# Nanobody substitutions against a Vibrio outer membrane protein

The target is an outer membrane protein beta-barrel domain-containing protein from Vibrio.

Target sequence: MKYIVQLILLMGLSFSAVANQQIGVGVGFHFGEKEIDQQWEDDMRLHGSIMYNQPGKLYTKAASDFKNYHTASAGFSIPVQPFEHGNASIGIGAGVLDYKYSDDSWVVSLMFASNLVYHNLGQGATIDFNSDMIALNYFISFIQ

Starting nanobody, numbered sequentially along the chain: EVQLVESGGGLVQAGGSLRLSCVASGITLEDNFLAWYRQPPGNERDWVATIYVDLTNYADSVKGRFTVSRDNAKNTLYLQMNSLEPEDTATYYCWDQQYNIWGQGTLVTVSS

Structure prediction before any mutation:
């Protein structure tokens, strides 16, 4: 289970080294339906995350709190019509989940990413969910 | 050295056509966010057209008359300009957002 995160990241990194790419780092928040009665000290809902986005091809994401929540996702990254000073992508995909407070080992993943022309900086967000959990991520990204 | 070089500018009569080229060296243009801008004499630089992956967008003033395209094999960005008007007179610049570099520009003069 925990090595699936590494596998998906490796698959994402093997697509193209020379294509337009966003690489992001972020923080996120996860919540499971079964957390209501759990020990709050064992149940930090924060996690770190990393994202890779190649518009027109794929995005990947991995997230972990290094304790109870581990996930990796991949999906299609679909560019939207560019505007004068920027571009954006949306994505849909799926992932694997190892989460103490979820009965399922999968998530649906939705992605949004954008870049503004003036700074070679971008941002992204993902929503991962299944029947008994949701996780939100926000990323700051750089274009490579 | 990384650079973009525009060419194809010149003097043309109103109603005429020109094709501008922007050749990249030291970088590749494939799938990059690329744009054409223009600076009319005595005015600020204005956006003209953008190409991103295979998607394009145009300023309202040039839509239907100008076409942006890219040839990845030649590492070249193009701007086809048709039905030129005197108001299209400007120095035209290409821009690669991924590397944040500009060309030095090519002058287009449209006479009435």
């Amino acid at each position: 289970m925990k090595y699936i995160v590494q596998l998906i990241l490796l698959m994402g990194l093997s697509f193209s080294a020379v294509a337009n790419q966003q690489i992001g780092v972020g923080v996120g928040f996860h919540f499971g339906e079964k957390e209501i009665d759990q020990q709050w000290e064992d149940d930090m809902r924060l996690h770190g995350s990393i994202m890779y986005n190649q518009p027109g091809k794929l995005y990947t994401k991995a997230a972990s709190d290094f304790k109870n929540y581990h996930t990796a996702s991949a999906g299609f990254s679909i560019p939207v019509q560019p505007f004068e000073h920027g571009n954006a992508s949306i994505g849909i995909g799926a992932g694997v989940l190892d989460y103490k407070y979820s009965d399922d080992s999968w998530v649906v993943s939705l992605m949004f990413a954008s870049n503004l022309v003036y700074h070679n900086l971008g941002q992204g967000a993902t929503i991962d969910f299944n029947s008994d959990m949701i996780a939100l991520n926000y990323f700051i990204s750089f274009i490579q | 050295e990384v650079q973009l070089v525009e060419s194809g500018g010149g003097l043309v009569q109103a109603g005429g056509s020109l094709r501008l080229s922007c050749v990249a060296s030291g970088i590749t243009l494939e799938d990059n966010f690329l744009a054409w801008y223009r600076q009319p004499p005595g005015n600020e630089r204005d956006w003209v057209a953008t190409i991103y992956v295979d998607l394009t967008n145009y300023a309202d003033s040039v839509k239907g008359r100008f076409t942006v395209s890219r040839d990845n094999a030649k590492n070249t960005l193009y701007l086809q300009m048709n039905s030129l008007e005197p108001e299209d007179t400007a120095t035209y610049y290409c821009w690669d957002q991924q590397y944040n570099i500009w060309g030095q520009g090519t002058l287009v003069t449209v006479s009435s």

All structures and effects on binding are computed predictions, not measurements.

## CDR1 and CDR3 near target N20 and K57

The first design changes the binder's D to E at position 31 in CDR1 and N to H at position 100 in CDR3. D31 grazes target N20 and K57, while N100 has no stable contact. Bearing these substitutions, the binder is predicted to bind with about unchanged strength. E31 rests against target K57 and H100 hydrogen-bonds to target N120, but binder Q98 leaves target N20, possibly offsetting these gains. The starting sequence remains the parent.

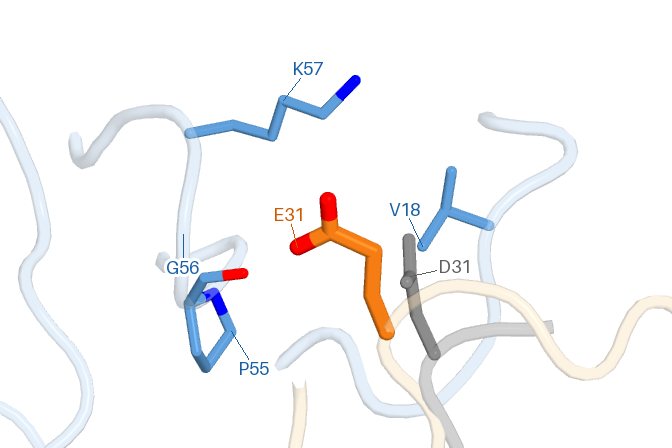
Binder D to E at position 31 beside target P55, G56 and K57, with the old side chain gray, the new one orange and target residues blue. Throughout, dashed lines are the polar contacts of just the one model drawn; the text follows the consensus of the predictions, so the two can differ.

The next design substitutes D to Y at position 31 and N to S at position 32, where N32 only brushes target N20. For this variant, predicted binding persists essentially unchanged. Y31 lies against target G56 and K57 and bonds through its backbone to target N20, while S32 stays peripheral. The added contacts bring no clear benefit, and the parent is retained.

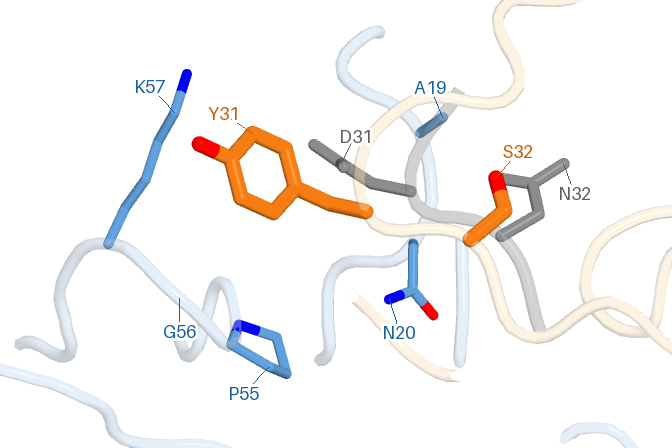
Binder D to Y at position 31 and N to S at position 32, near target N20, G56 and K57.

N to G at position 32 is then paired with Q to N at position 98 in CDR3. Binder N32 skims target N20, and Q98 packs against it. In simulations of the complex, this variant is predicted to bind far more favorably than the parent. N98 hydrogen-bonds to target N20, G32 makes little contact, and binder F33 shifts from target V117 to H85. The shorter amide may be better placed, or glycine may relax CDR1; their effects cannot be separated. This design becomes the parent.

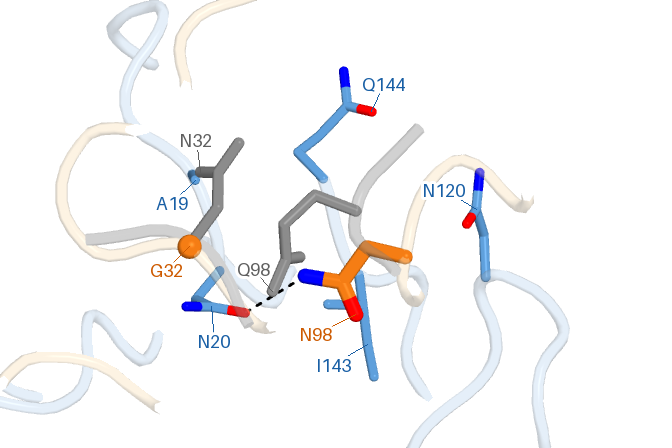
Binder Q to N at position 98 and N to G at position 32, near target N20, I143 and Q144.

## CDR2 and the target's prolines

G to H at position 32 accompanies L to V at position 55 in CDR2. G32 lightly touches target A19 and N20, and L55 lies on target P79 and V80. Bearing these substitutions, the binder is expected to bind much less strongly. No reliable bound arrangement emerges, so crowding by histidine and the shorter reach of valine are only conjectures. Neither is kept.

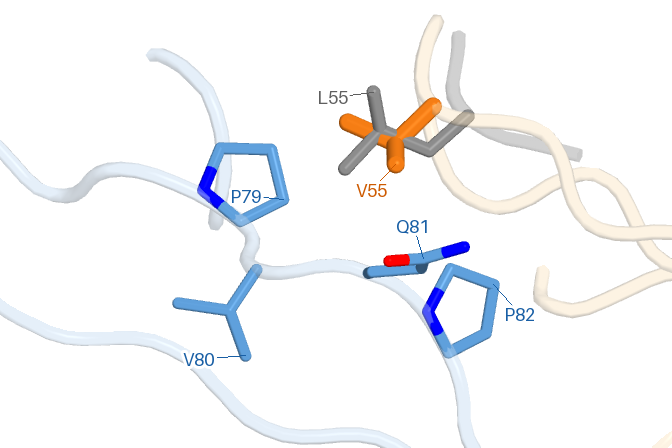
Binder L to V at position 55, with target P79, V80, Q81 and P82.

Another design substitutes Y to L at position 52 and N to L at position 98. Y52 contacts target N20, P55, P79, P82 and N87, while N98 hydrogen-bonds to target N20. For this variant, predicted binding deteriorates sharply. The complex again cannot be modelled with confidence. Leucine offers neither a flat ring for the prolines nor a hydrogen-bonding group, and either loss could matter. The parent stands.

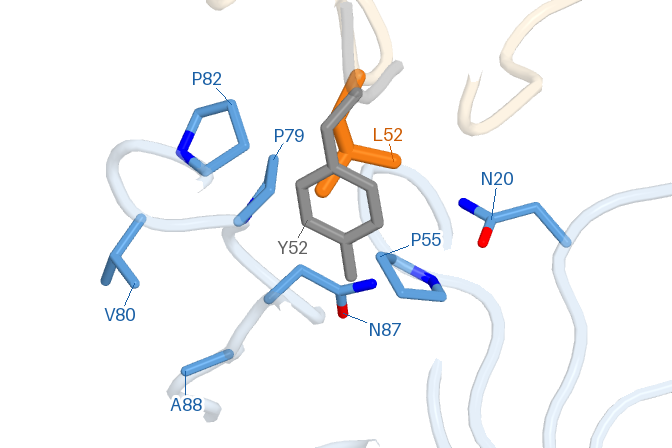
Binder Y to L at position 52, with target P55, P79, P82 and N87.

T to A at position 28 in CDR1 comes with Y to F at position 52. T28 grazes target A19, and Y52 covers the prolines between target N20 and N87. In simulations, this variant is predicted to bind more favorably than the parent. F52 keeps the proline and N87 contacts but leaves target N20, and A28 remains marginal. A ring without a hydroxyl may suit this largely nonpolar patch, although alanine could also contribute. Both substitutions carry forward.

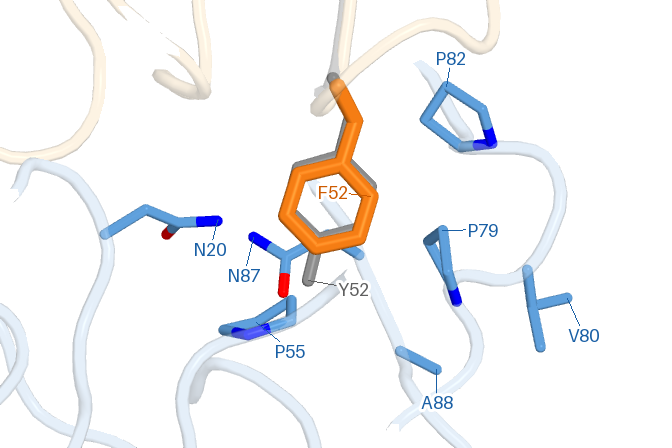
Binder Y to F at position 52, among target N20, P55, P79, P82 and N87.

## CDR1 and CDR2 from target K57 to N87

D to R at position 31 is made alone. In the parent, D31 forms a salt bridge with target K57. Bearing this substitution, the binder is predicted to bind more strongly. R31 packs against target Q54 and K57 despite the adjacent positive charges. Binder E30 gains a backbone hydrogen bond to target N20, and binder Y99 bonds to the backbone of target N20 and Q144. The long side chain's packing and these neighboring bonds plausibly outweigh the lost ion pair. This design is the new parent.

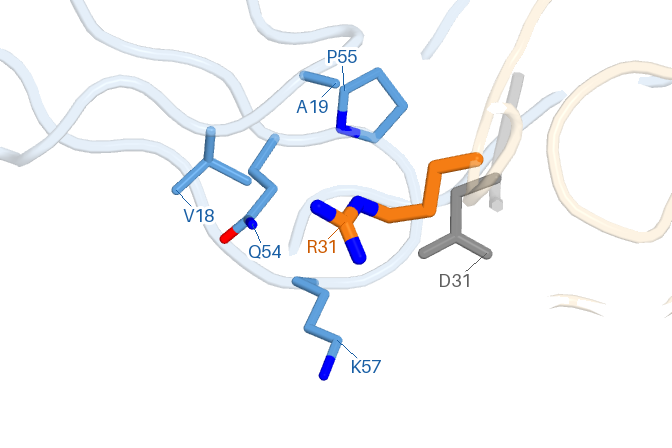
Binder D to R at position 31, beside target Q54, P55 and K57.

F to Y at position 33 is combined with F to W at position 52. F33 rests on target H85, G86 and N87, and F52 on the prolines and N87. For this variant, modelled binding deteriorates greatly. Y33 bonds to the backbone of target F83, E84 and G86, and W52 extends to target A88, but binder Y37 and T50 lose their hydrogen bonds to target E84. The larger side chains may displace this loop. Both are discarded.

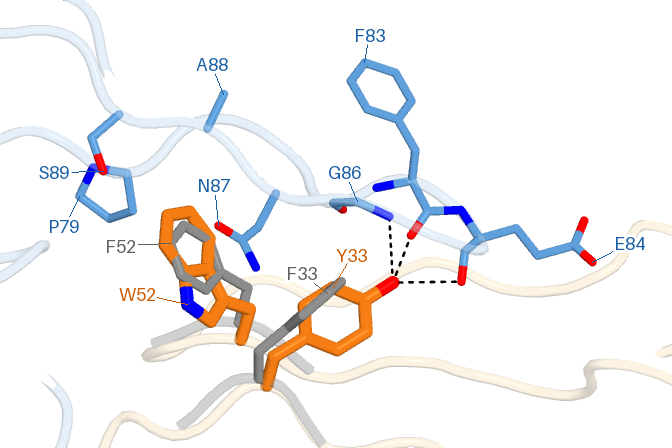
Binder F to W at position 52 and F to Y at position 33, with target P79, E84, G86, N87 and A88.

The following design changes F to S at position 52 and Y to L at position 99 in CDR3. F52 spans the prolines, while Y99 packs against target Q144 and bonds to the backbone there and at target N20. In the modelled complex, this variant is expected to bind less favorably than the parent. S52 hydrogen-bonds to target N20 and N87 but gives up P55 and P79. L99 touches target Q144 without tyrosine's bonds. The new polar contacts apparently do not repay these losses, and the parent is kept.

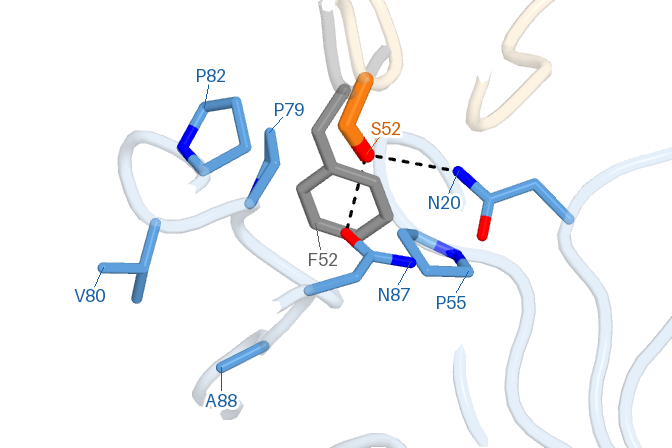
Binder F to S at position 52, with target N20, P55, P79, P82 and N87.

G to N at position 32 joins F to E at position 33. G32 just reaches target N20, and F33 lies along target H85 to N87. Bearing these substitutions, the binder is computed to bind far less strongly. N32 remains peripheral, and E33 bonds to target N87 and the G86 backbone. However, binder Y37 and Q97 lose bonds to target E84, and binder W95 leaves target H85. A carboxylate may be a poor replacement for a ring beside this acidic loop. Neither substitution is retained.

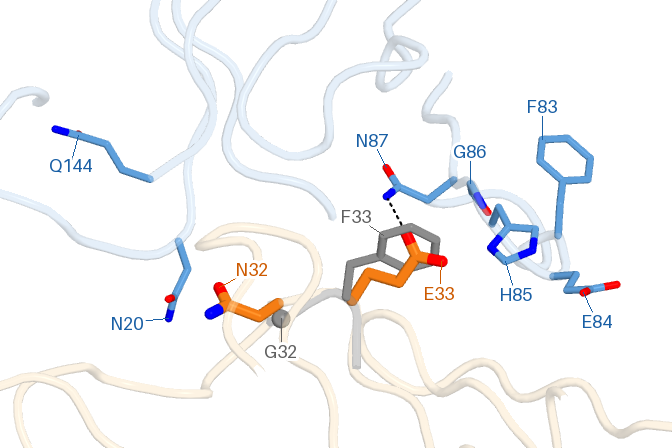
Binder F to E at position 33 and G to N at position 32, near target N20, H85, G86 and N87.

R to D at position 31 is next paired with F to W at position 52. R31 contacts target Q54 and K57, and F52 covers the prolines. For this variant, expected binding deteriorates markedly. D31 bonds through its backbone to target N20 without restoring the salt bridge. W52 adds target N20 and A88, but binder Y37 again loses its bond to target E84. The reversal gives up an earlier gain, and the larger drop suggests that tryptophan also carries a cost. The parent is unchanged.

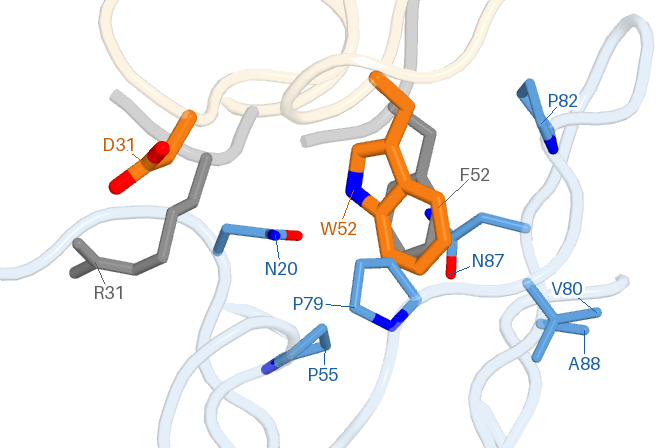
Binder F to W at position 52 and R to D at position 31, with target N20, P79, P82 and A88.

## The target's Q81–N87 segment and C terminus

T to W at position 50 in CDR2 accompanies Y to N at position 99. T50 touches target P82 and bonds to the E84 backbone, while Y99 bridges target N20 and Q144. In simulations, this variant is predicted to bind much less favorably than the parent. Its placement on the target is uncertain. Tryptophan may not fit the threonine's space, and asparagine may be too short to bridge. Neither is adopted.

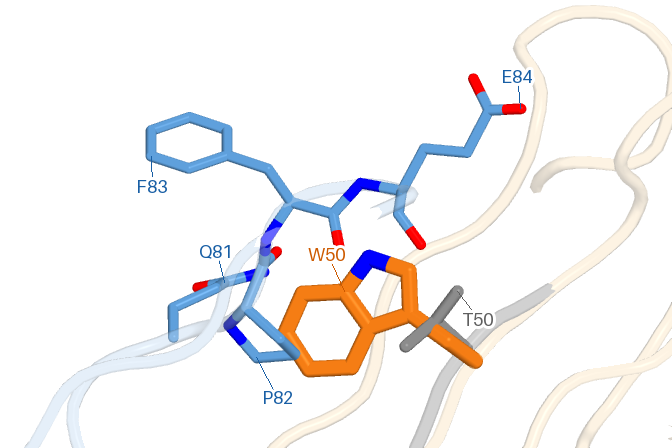
Binder T to W at position 50, overlaid on the parent's pose beside target P82 and E84.

F to V at position 33 is made with Y to E at position 99. The parent's rings contact target H85 to N87 and target N20 and Q144, respectively. Bearing these substitutions, the binder is predicted to bind far less strongly. V33 reaches only target N87, E99 finds no lasting partner, and binder Y37 and T50 lose their bonds to target E84. Contact thins at both sites, which probably explains the decline. The parent remains.

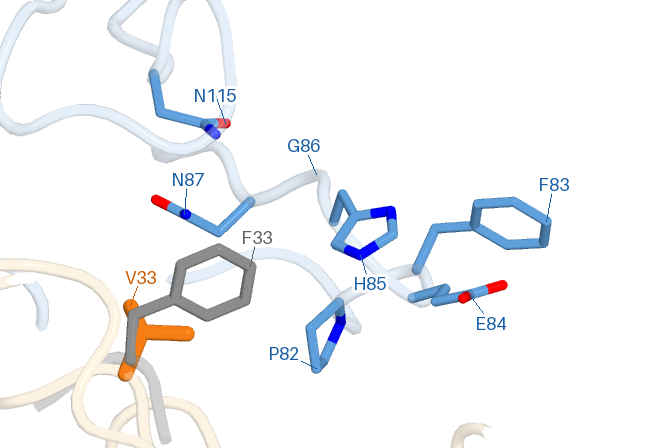
Binder F to V at position 33, with target E84, H85, G86 and N87.

T to W at position 56 in CDR2 comes with N to S at position 100. T56 bonds through its backbone to target Q81, and N100 rests on target H119. For this variant, predicted binding deteriorates. Both contacts survive, yet binder Y37 loses its bonds to target E84 and H85, and binder T50 its bond to target E84. The local contacts do not explain this disturbance. Both substitutions are dropped.

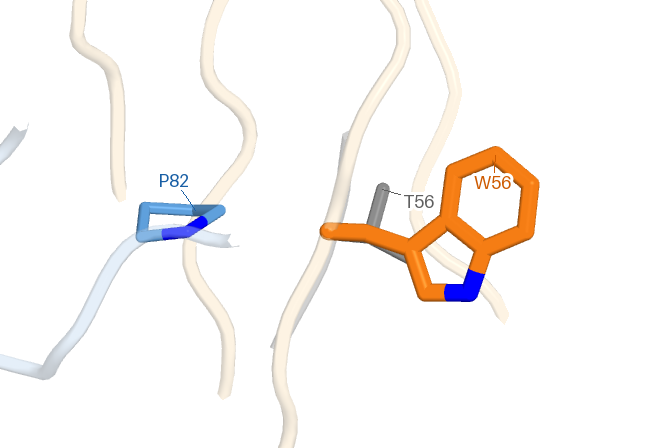
Binder T to W at position 56, near target P82.

F to V at position 33 returns, with Y to F at position 99. F33 covers target H85 to N87, and Y99 bonds to target N20 and Q144. In the modelled complex, this variant is expected to bind far less favorably than the parent. V33 again touches only target N87, and F99 trades tyrosine's contacts for a backbone bond to target N120. Both V33 designs lose bonds to target E84, which implicates valine, but both also lack the tyrosine hydroxyl. The parent is retained.

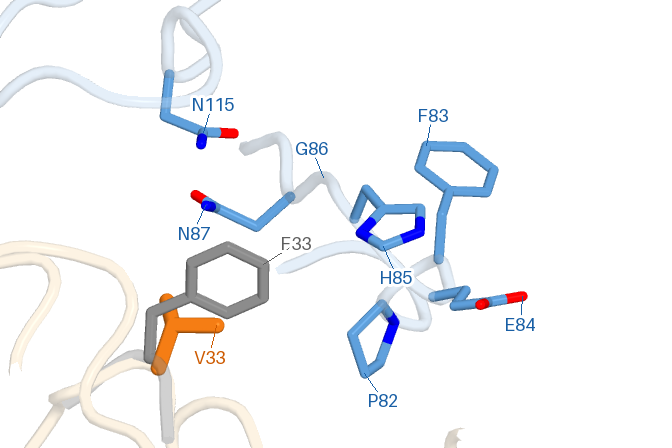
Binder F to V at position 33, beside target H85, G86 and N87.

## What the target wants from a binder

The best design carries T to A at position 28, D to R at 31, N to G at 32, Y to F at 52 and Q to N at 98. It is predicted to bind far better than the starting nanobody, with a confidently modelled interface.

Final sequence: EVQLVESGGGLVQAGGSLRLSCVASGIALERGFLAWYRQPPGNERDWVATIFVDLTNYADSVKGRFTVSRDNAKNTLYLQMNSLEPEDTATYYCWDQNYNIWGQGTLVTVSS

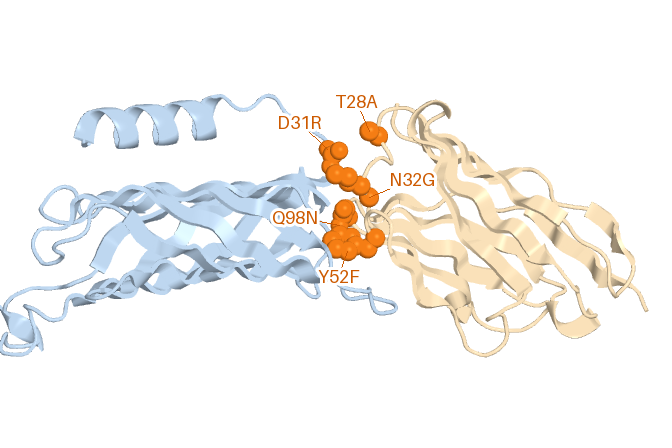
The final complex, with the target pale blue, the binder pale orange and side chains differing from the start as orange spheres.

The predictions favor medium-sized, nonpolar rings at the center: binder F52 on target P55, P79 and P82, and binder F33 on target H85 to N87. Binder L55 adds aliphatic packing at target P79 to Q81. Target E84 is held by hydrogen bonds from binder Y37, T50 and Q97, and some of these disappear in every design that is predicted to be weaker than its parent and has an interpretable structure.

Around target N20 and Q144, the models favor a short amide at binder position 98, tyrosine at 99 and glycine at 32. Arginine suits binder position 31 despite nearby target K57, and this is the only substitution tested alone.

With the caveat that the other evidence comes from pairs, the predictions argue against tryptophan at binder positions 50, 52 and 56, against replacing F33 or Y99, and against removing the ring at 52. New hydrogen bonds appear to be a poor trade when they disturb the binder's hold on the target's E84 loop.